Interviewer: The target is a zinc finger CGNR domain-containing protein from Streptosporangiales.

Target sequence: MDLTSYAEWAVRLANDPDPPPELRGLRDELAAVFDAAGDDRAVAGLLNALLARYPVRPQLSDHDGRGWHLHLAEDPAATAVMGLAAVVAELGVDRLGRCREPHCGLAFLDTSSNRSRRYCSARCASRANVAAFRARRRNGA

Starting minibinder: SAQEAADAAFLARVREIALSEKSKFSKEIMLSGLVDKYGYTEEAVERMIAEVYEKFGDEVPQEELDDVEELLRAGAARKAERDARRSGRRGRRQ

The two are predicted to dock like this:
């Protein structure tokens, strides 16, 4: 079972400015997890609280003809929380980040091999480079 | 047959999700999980979408049918990508 693949839903929900009413509380809590990035104990504590509130229900299935395998029962909140927890456990807590472009700030997962991403996208990285160039020109750099 | 019973159970659950008052985001996760549970390929999901229109097309609002179609395809594509990684293929899609 590839639990880390579910983390994309947690990122999408954390970034949703107008979440579904039934998921607004979860959206805020997921956003707080990304806000805590850099503080490993805070991230783990927040995720443990979420895992307790939204417990997963694993199930065995043999429908795809590949033998018995695990999957999670239909529970959007539990699936999203588990996905993010799996990234922390399997890939590292430093994979969680917020875009450093001042007009963005979106949550993202750093999937790079060298753990070096600072922006959610190439577009935001480009905007930051333009701003840095302008700042150097003002200072005569 | 066992496959016919599985298809019928899948379609019944799709109908329940489509008619529910849950958000499109919640339905995406639920339908993706359902595709995983039944192990459908992208080709099989296309057959299931045709069955949704045939059996529930008049019962389910068109906006919900459009969402279900979109979300089932997305779930099947996500599963196909995971299956390709497990077989040693990277980034391959059907």
């Amino acid at each position: 079972m590839d639990l880390t693949s579910y983390a994309e839903w947690a990122v999408r929900l954390a970034n949703d400015p107008d979440p579904p009413p039934e998921l607004r509380g979860l959206r805020d809590e997921l956003a707080a997890v990304f806000d805590a990035a850099g503080d490993d104990r805070a991230v783990a504590g927040l995720l443990n609280a979420l895992l307790a509130r939204y417990p997963v229900r694993p199930q065995l299935s043999d429908h795809d003809g590949r033998g018995w395998h695990l999957h999670l029962a239909e529970d959007p909140a539990a699936t999203a929380v588990m996905g993010l927890a799996a990234v922390v456990a399997e890939l590292g807590v430093d994979r969680l980040g917020r875009c450093r472009e001042p007009h963005c700030g979106l949550a993202f997962l750093d999937t790079s091999s060298n753990r070096s991403r600072r922006y959610c996208s190439a577009r935001c990285a480009s905007r930051a480079n333009v701003a840095a160039f302008r700042a150097r020109r003002r200072n005569g750099a | 047959s066992a496959q016919e019973a599985a298809d019928a159970a899948f379609l019944a659950r799709v109908r329940e999700i489509a008619l529910s008052e849950k958000s499109k985001f919640s339905k995406e996760i639920m339908l993706s999980g359902l595709v995983d549970k039944y192990g459908y390929t992208e080709e099989a999901v296309e057959r299931m979408i045709a069955e949704v229109y045939e059996k529930f097309g008049d019962e389910v609002p068109q906006e919900e049918l459009d969402d279900v179609e979109e979300l089932l395809r997305a779930g099947a594509a996500r599963k196909a990508e995971r299956d390709a990684r497990r077989s040693g293929r990277r980034g391959r899609r059907q």

Designer: All structures and effects here come from computational prediction, and real binding may differ.

Interviewer: The first design makes the binder replacements A6S+Y40N. A6 grazes the target's H63, and Y40, in a loop, has no lasting target contact. Should I expect a boost in binding?

Designer: No, expect a decline. Neither new residue holds a contact. Elsewhere, binder R82 gains a salt bridge to target D2, but binder S23 loses a hydrogen bond to target E22 and binder R78 leaves target W9. The effect may be indirect, and the starting design stays.

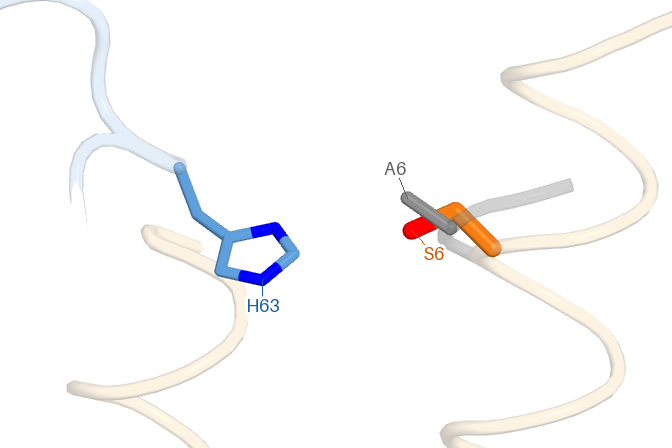
A6S beside target H63, with the old side chain gray, the new one orange and target residues blue, as in all close-ups. These views use one predicted model apiece and draw its polar contacts as dashes; the text counts only contacts that most of the models share.

Interviewer: In helix 2, E28 hydrogen-bonds to the target's W9 and forms a salt bridge with its R12. In helix 4, R82 rests against target D2 and S5. Is E28L+R82L worth pursuing?

Designer: No, it is predicted to bind far worse, with no reliable placement on the target. Leucine can supply neither the salt bridge nor the hydrogen bond, which may be why, though both replacements could contribute.

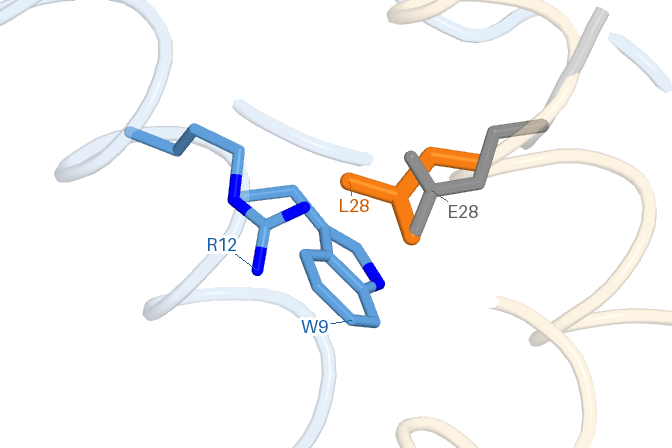
E28L with target W9 and R12.

Interviewer: Also in helix 2, M30 touches the target's P76, while G33 has no regular partner. Any binding penalty from M30K+G33M?

Designer: None; it's a large predicted bonus. K30 keeps target P76 and adds E74, while M33 nestles against target Y6, L72, E74 and T79. Methionine probably fills space that glycine leaves empty, and it also suits a helix better, although lysine may share the credit. This becomes the best design so far, and both replacements carry forward.

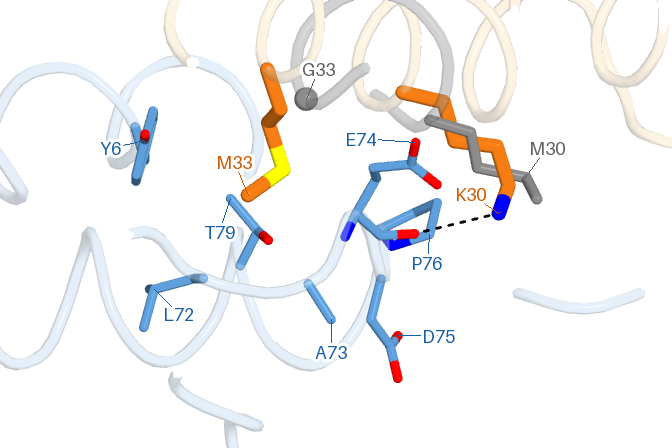
M30K+G33M among target Y6, L72, E74, P76 and T79.

Interviewer: I29 sits against the target's W9, P76 and T79. K37 lies along target H71 and makes a backbone hydrogen bond to H63. Should I expect I29M+K37S to boost binding?

Designer: No, expect a steep decline. M29 loses target T79, and binder S26 and R78 lose their contacts with target P76 and W9. S37 keeps lysine's partners and adds a backbone hydrogen bond to target H69. Methionine may fit less well than branched isoleucine, but shortening the lysine could also matter.

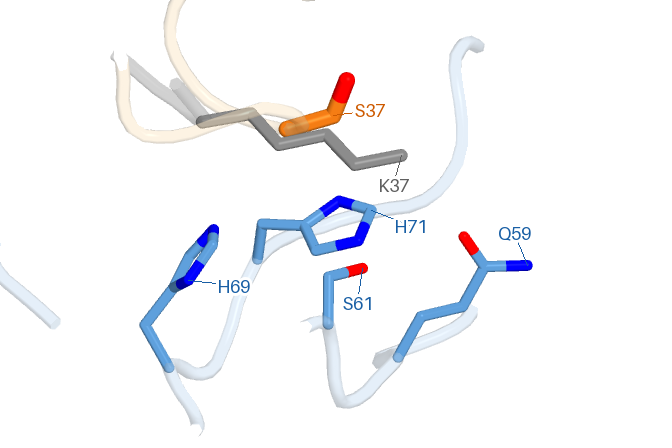
K37S near target Q59, S61, H69 and H71.

Interviewer: S26, in helix 2, touches the target's P76, and R82 meets its D2 and S5. Is S26V+R82H worth pursuing?

Designer: Not for binding; the prediction is about unchanged. V26 switches to target P20, and H82 hydrogen-bonds to target D2. Small gains and losses elsewhere seem to cancel, so neither replacement is kept.

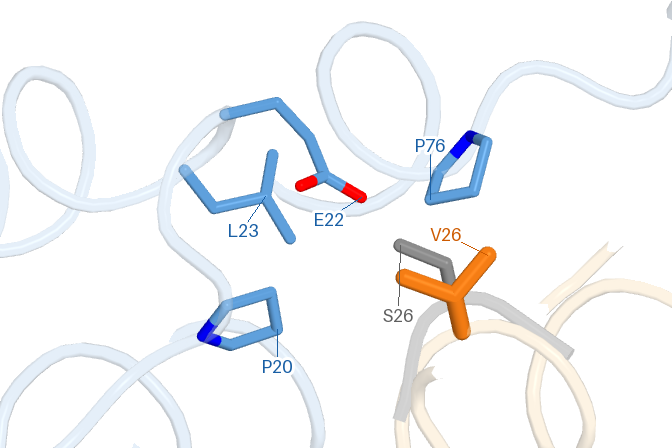
S26V with target P20, E22, L23 and P76.

Interviewer: E28 pairs with the target's R12, and I29 covers its W9, P76 and T79. Any penalty from E28L+I29V?

Designer: Yes, a heavy predicted penalty, and no dependable binding position emerges. Valine trims the hydrophobic side chain, but E28L is common to both designs that have lost their placement, which points toward the missing salt bridge.

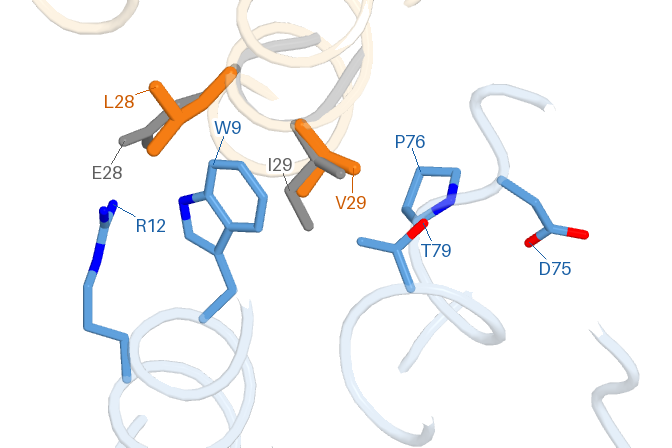
E28L+I29V laid onto the earlier design's pose, with target W9, R12, P76 and T79.

Interviewer: S23, in the loop before helix 2, touches the target's P20, and E28 has its bridge to target R12. Should I expect S23R+E28A to boost binding?

Designer: No, expect a sharp drop. The binder's location becomes uncertain. Alanine removes the charge without adding bulk, so crowding by leucine is unlikely to be the whole story at position 28. The large arginine might also disturb the loop.

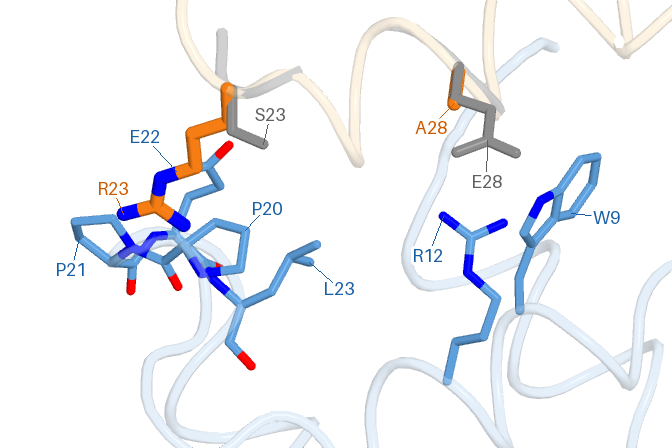
S23R+E28A laid onto the earlier design's pose, with target W9, R12, P20 and E22.

Interviewer: R78, in helix 4, forms a salt bridge with the target's E8 and leans on its W9, while E28 pairs with its R12. Is E28K+R78Y worth pursuing?

Designer: No, predicted binding is much worse, with no trustworthy arrangement of the complex. Both salt bridges are removed, and lysine would put a positive charge beside target R12, where repulsion is likely.

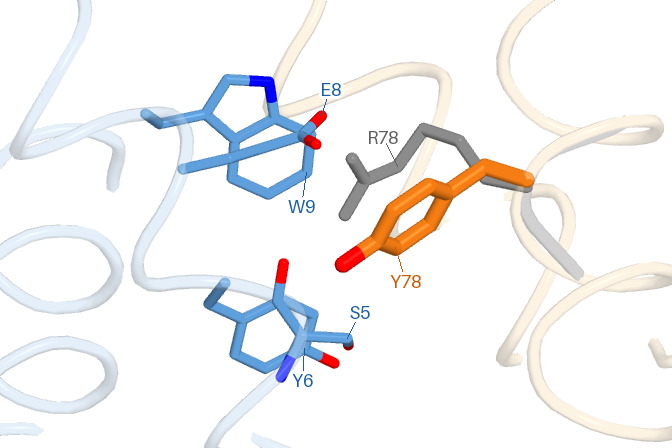
R78Y laid onto the earlier design's pose, with target S5, Y6, E8 and W9.

Interviewer: R13, in helix 1, forms a salt bridge with the target's E74, and I29 contacts its W9, P76 and T79. Any penalty from R13K+I29M?

Designer: Yes, a penalty is predicted. K13 only brushes target E74, perhaps because lysine lacks arginine's reach. M29 keeps isoleucine's partners and adds target A80, but binder S26 again leaves target P76. Either replacement could be responsible, and extra contacts evidently don't guarantee a better fit.

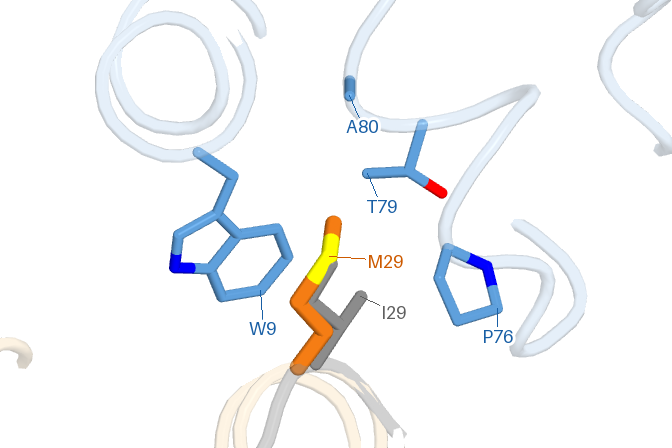
I29M with target W9, P76, T79 and A80.

Interviewer: F25, in helix 2, lies among the target's W9, R12, L13 and L23, and E28 bridges to that same R12. Should I expect F25W+E28V to boost binding?

Designer: No, expect a large decline. W25 keeps those partners, reaches target P76 and A80, and hydrogen-bonds to the backbone of target W9. V28 touches that W9 too, but the salt bridge is gone and the binder shifts. The bigger ring may displace it, or simply fail to make up for the lost charge.

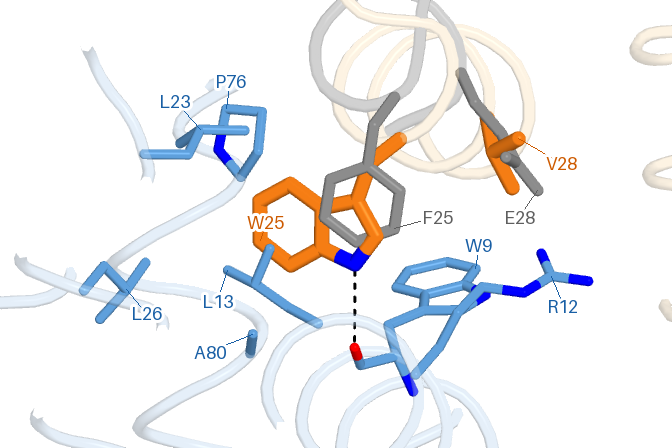
F25W+E28V among target W9, R12, L13, L23, P76 and A80.

Interviewer: K30 lies against the target's E74 and P76, and E28 pairs with its R12. Is E28Y+K30V worth pursuing?

Designer: No, it is predicted to bind far worse and finds no convincing position. Tyrosine can hydrogen-bond but lacks glutamate's charge, and valine is short and less suited to a helix. Every design replacing E28 has fared badly, although always with a second replacement present.

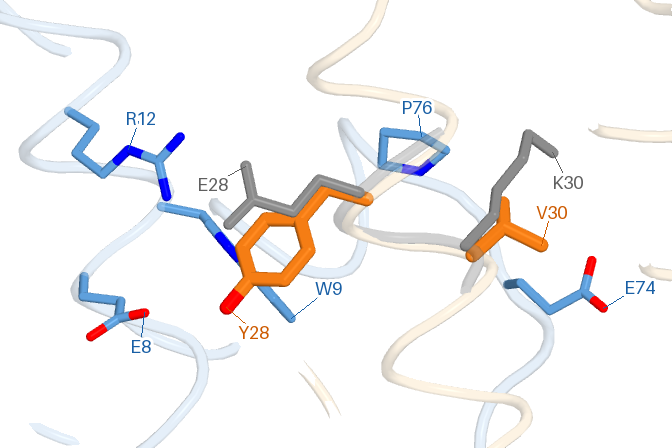
E28Y+K30V laid onto the earlier design's pose, with target W9, R12, E74 and P76.

Interviewer: What about I29V+R78Y? I29 meets the target's W9, P76 and T79, and R78 its E8 and W9. Any penalty?

Designer: Yes, the prediction shows a penalty. V29 retains isoleucine's partners, but Y78 gives up arginine's and only skims target S5. Binder F25 also loses target R12. Still, the binder stays placed, whereas each of these replacements fared much worse alongside a change to E28. That further implicates the glutamate.

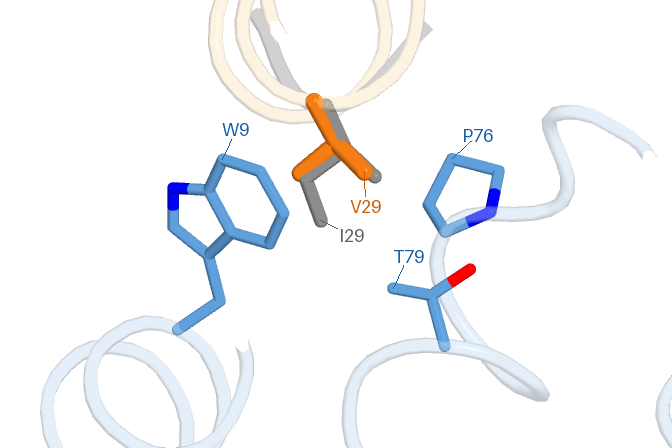
I29V with target W9, P76 and T79.

Interviewer: S26 touches the target's P76, and K30 touches its E74 and P76. Should I expect S26D+K30N to boost binding?

Designer: No, expect a major decline. Both new residues touch target P76, but D26 brings a negative charge close to target E22, and the shorter N30 loses target E74. Repulsion and reduced reach are both plausible causes.

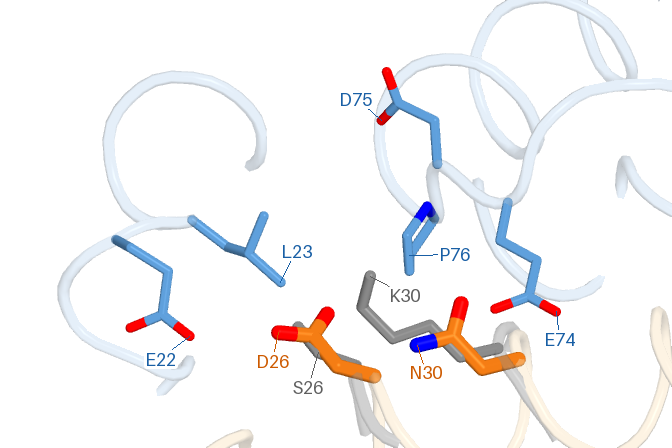
S26D+K30N near target E22, E74, D75 and P76.

Interviewer: I29 rests on the target's W9, P76 and T79, next to K30 on its E74 and P76. Is I29E+K30F worth pursuing?

Designer: No, predicted binding is far worse, and the complex can't be modelled with confidence. Burying glutamate against a largely nonpolar patch is probably costly, though the rigid ring at position 30 may contribute.

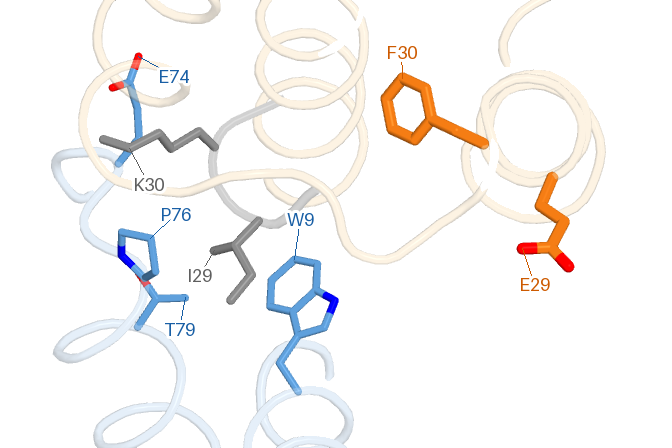
I29E+K30F laid onto the earlier design's pose, with target W9, E74, P76 and T79.

Interviewer: In helix 4, R78 engages the target's E8 and W9, and R82 its D2 and S5. Any penalty from R78E+R82L?

Designer: Yes, a large one is expected. E78 manages only a hydrogen bond to target S5, and L82 touches only target D2. Binder S26 and I29 lose contacts too. Removing both positive charges and adding a negative one likely suits this acidic stretch of the target poorly.

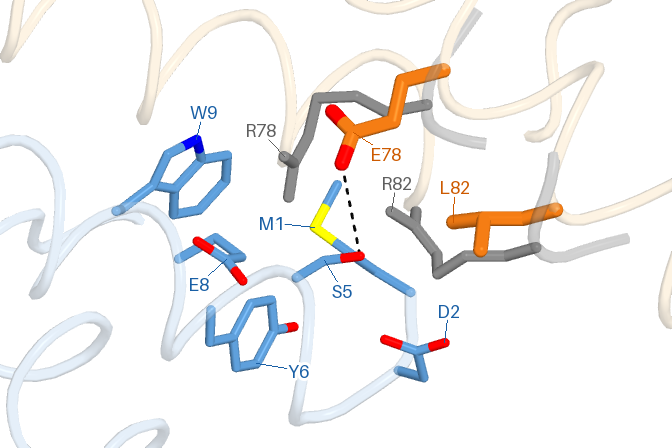
R78E+R82L with target D2, S5, E8 and W9.

Interviewer: S32, in helix 2, touches the target's W9, as does R78, which also bridges to its E8. Should I expect S32A+R78F to boost binding?

Designer: No, expect essentially no change. A32 stays on target W9, and F78 lies against target S5 and W9. So the bridge to E8 appears dispensable here, perhaps because phenylalanine keeps W9 covered, as tyrosine and glutamate did not. Alanine could also be compensating. Neither is kept.

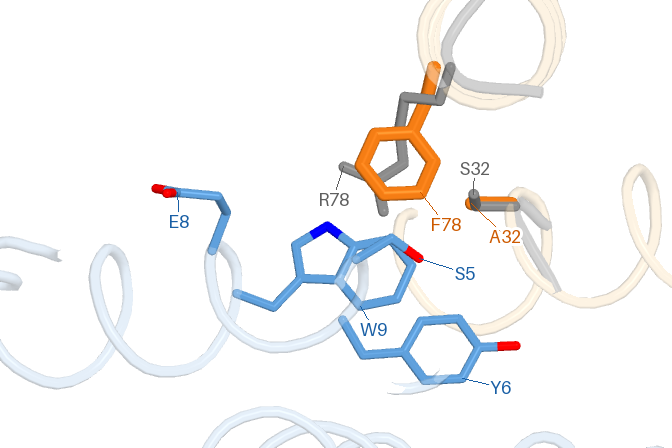
S32A+R78F with target S5, Y6, E8 and W9.

Interviewer: A2, in helix 1, has no persistent target contact, while F25 sits among the target's W9, R12, L13 and L23. Is A2D+F25M worth pursuing?

Designer: No, it is predicted to bind worse. The binder's new D2 reaches target G65. M25 keeps target L13 and L23 and adds P20, but loses W9 and R12. A flexible chain probably fills this site less well than a flat ring.

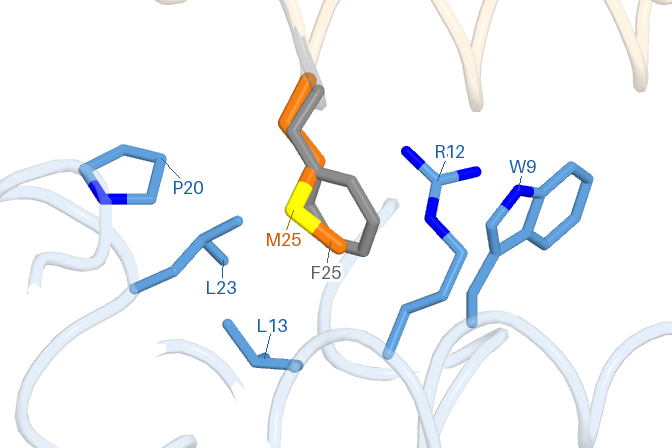
F25M with target W9, R12, L13, P20 and L23.

Interviewer: K30 contacts the target's E74 and P76, and the binder's A74, in helix 4, has no stable partner. Any penalty from K30M+A74K?

Designer: None; it's a predicted bonus. M30 restores the starting residue and touches both target E74 and P76, so a long side chain seems to suffice without a charge. K74 sits near the target's similarly charged R12, and the contacts don't explain the gain. This is now the best design so far, with both replacements carried forward.

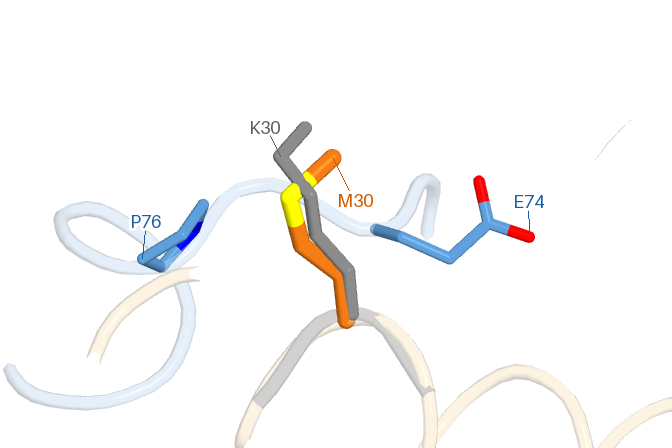
K30M with target E74 and P76.

Interviewer: S26 now hydrogen-bonds to the target's E22 as well as touching its P76, and Y40 has no regular target contact. Should I expect S26V+Y40F to boost binding?

Designer: No, expect a decline. V26 turns to target P20, and F40 stays off the target. Binder S26 and S23 no longer hydrogen-bond to target E22, and new bonds from binder D36 apparently don't compensate. S26V appeared earlier in a neutral design, so serine may matter more once it bonds to E22, or Y40F may be responsible.

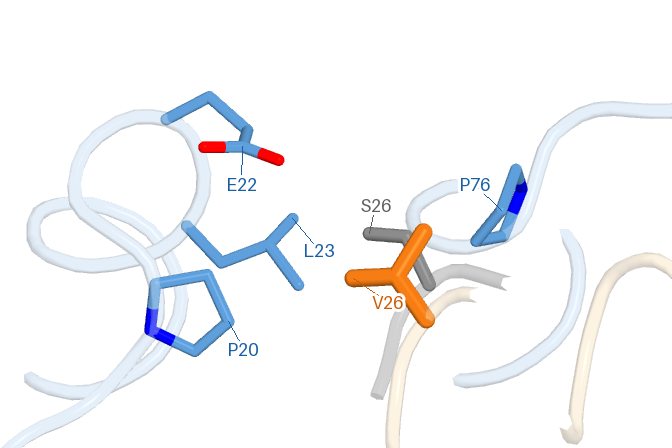
S26V beside target P20, E22, L23 and P76.

Interviewer: Which design comes out best overall?

Designer: The one made by K30M+A74K. It differs from the start only by G33M+A74K and is predicted to bind far better, with a confidently modelled interface.

Final sequence: SAQEAADAAFLARVREIALSEKSKFSKEIMLSMLVDKYGYTEEAVERMIAEVYEKFGDEVPQEELDDVEELLRKGAARKAERDARRSGRRGRRQ

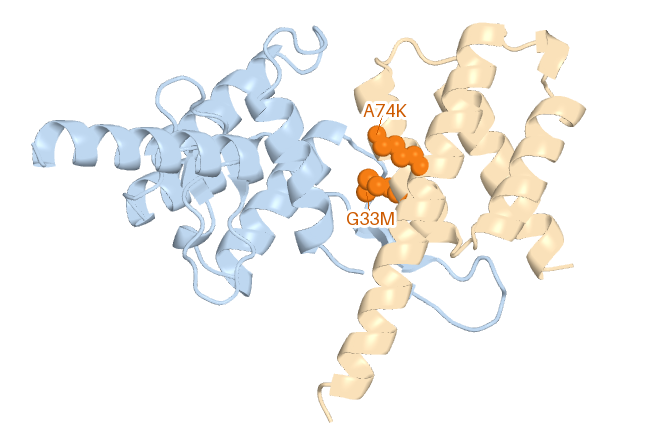
The whole final complex, with the target pale blue, the binder pale orange and side chains that differ from the start as orange spheres.

Interviewer: What does this target want from a binder?

Designer: Replacements came in pairs, so individual roles are inferred. The predictions favor a mostly hydrophobic face on helix 2: phenylalanine at 25 against the target's W9, R12, L13 and L23, isoleucine at 29 against its W9, P76 and T79, and methionine at 33 against its L72, E74 and T79. Position 30 suits a long, flexible side chain reaching target E74 and P76.

Around that face, they favor glutamate at 28 for target R12, arginine at 13 for target E74, and serines at 23 and 26 for target E22. Position 78 does best covering target W9, with arginine or possibly phenylalanine. They argue against negative charges at binder positions 26, 29 and 78, and most consistently against giving up E28.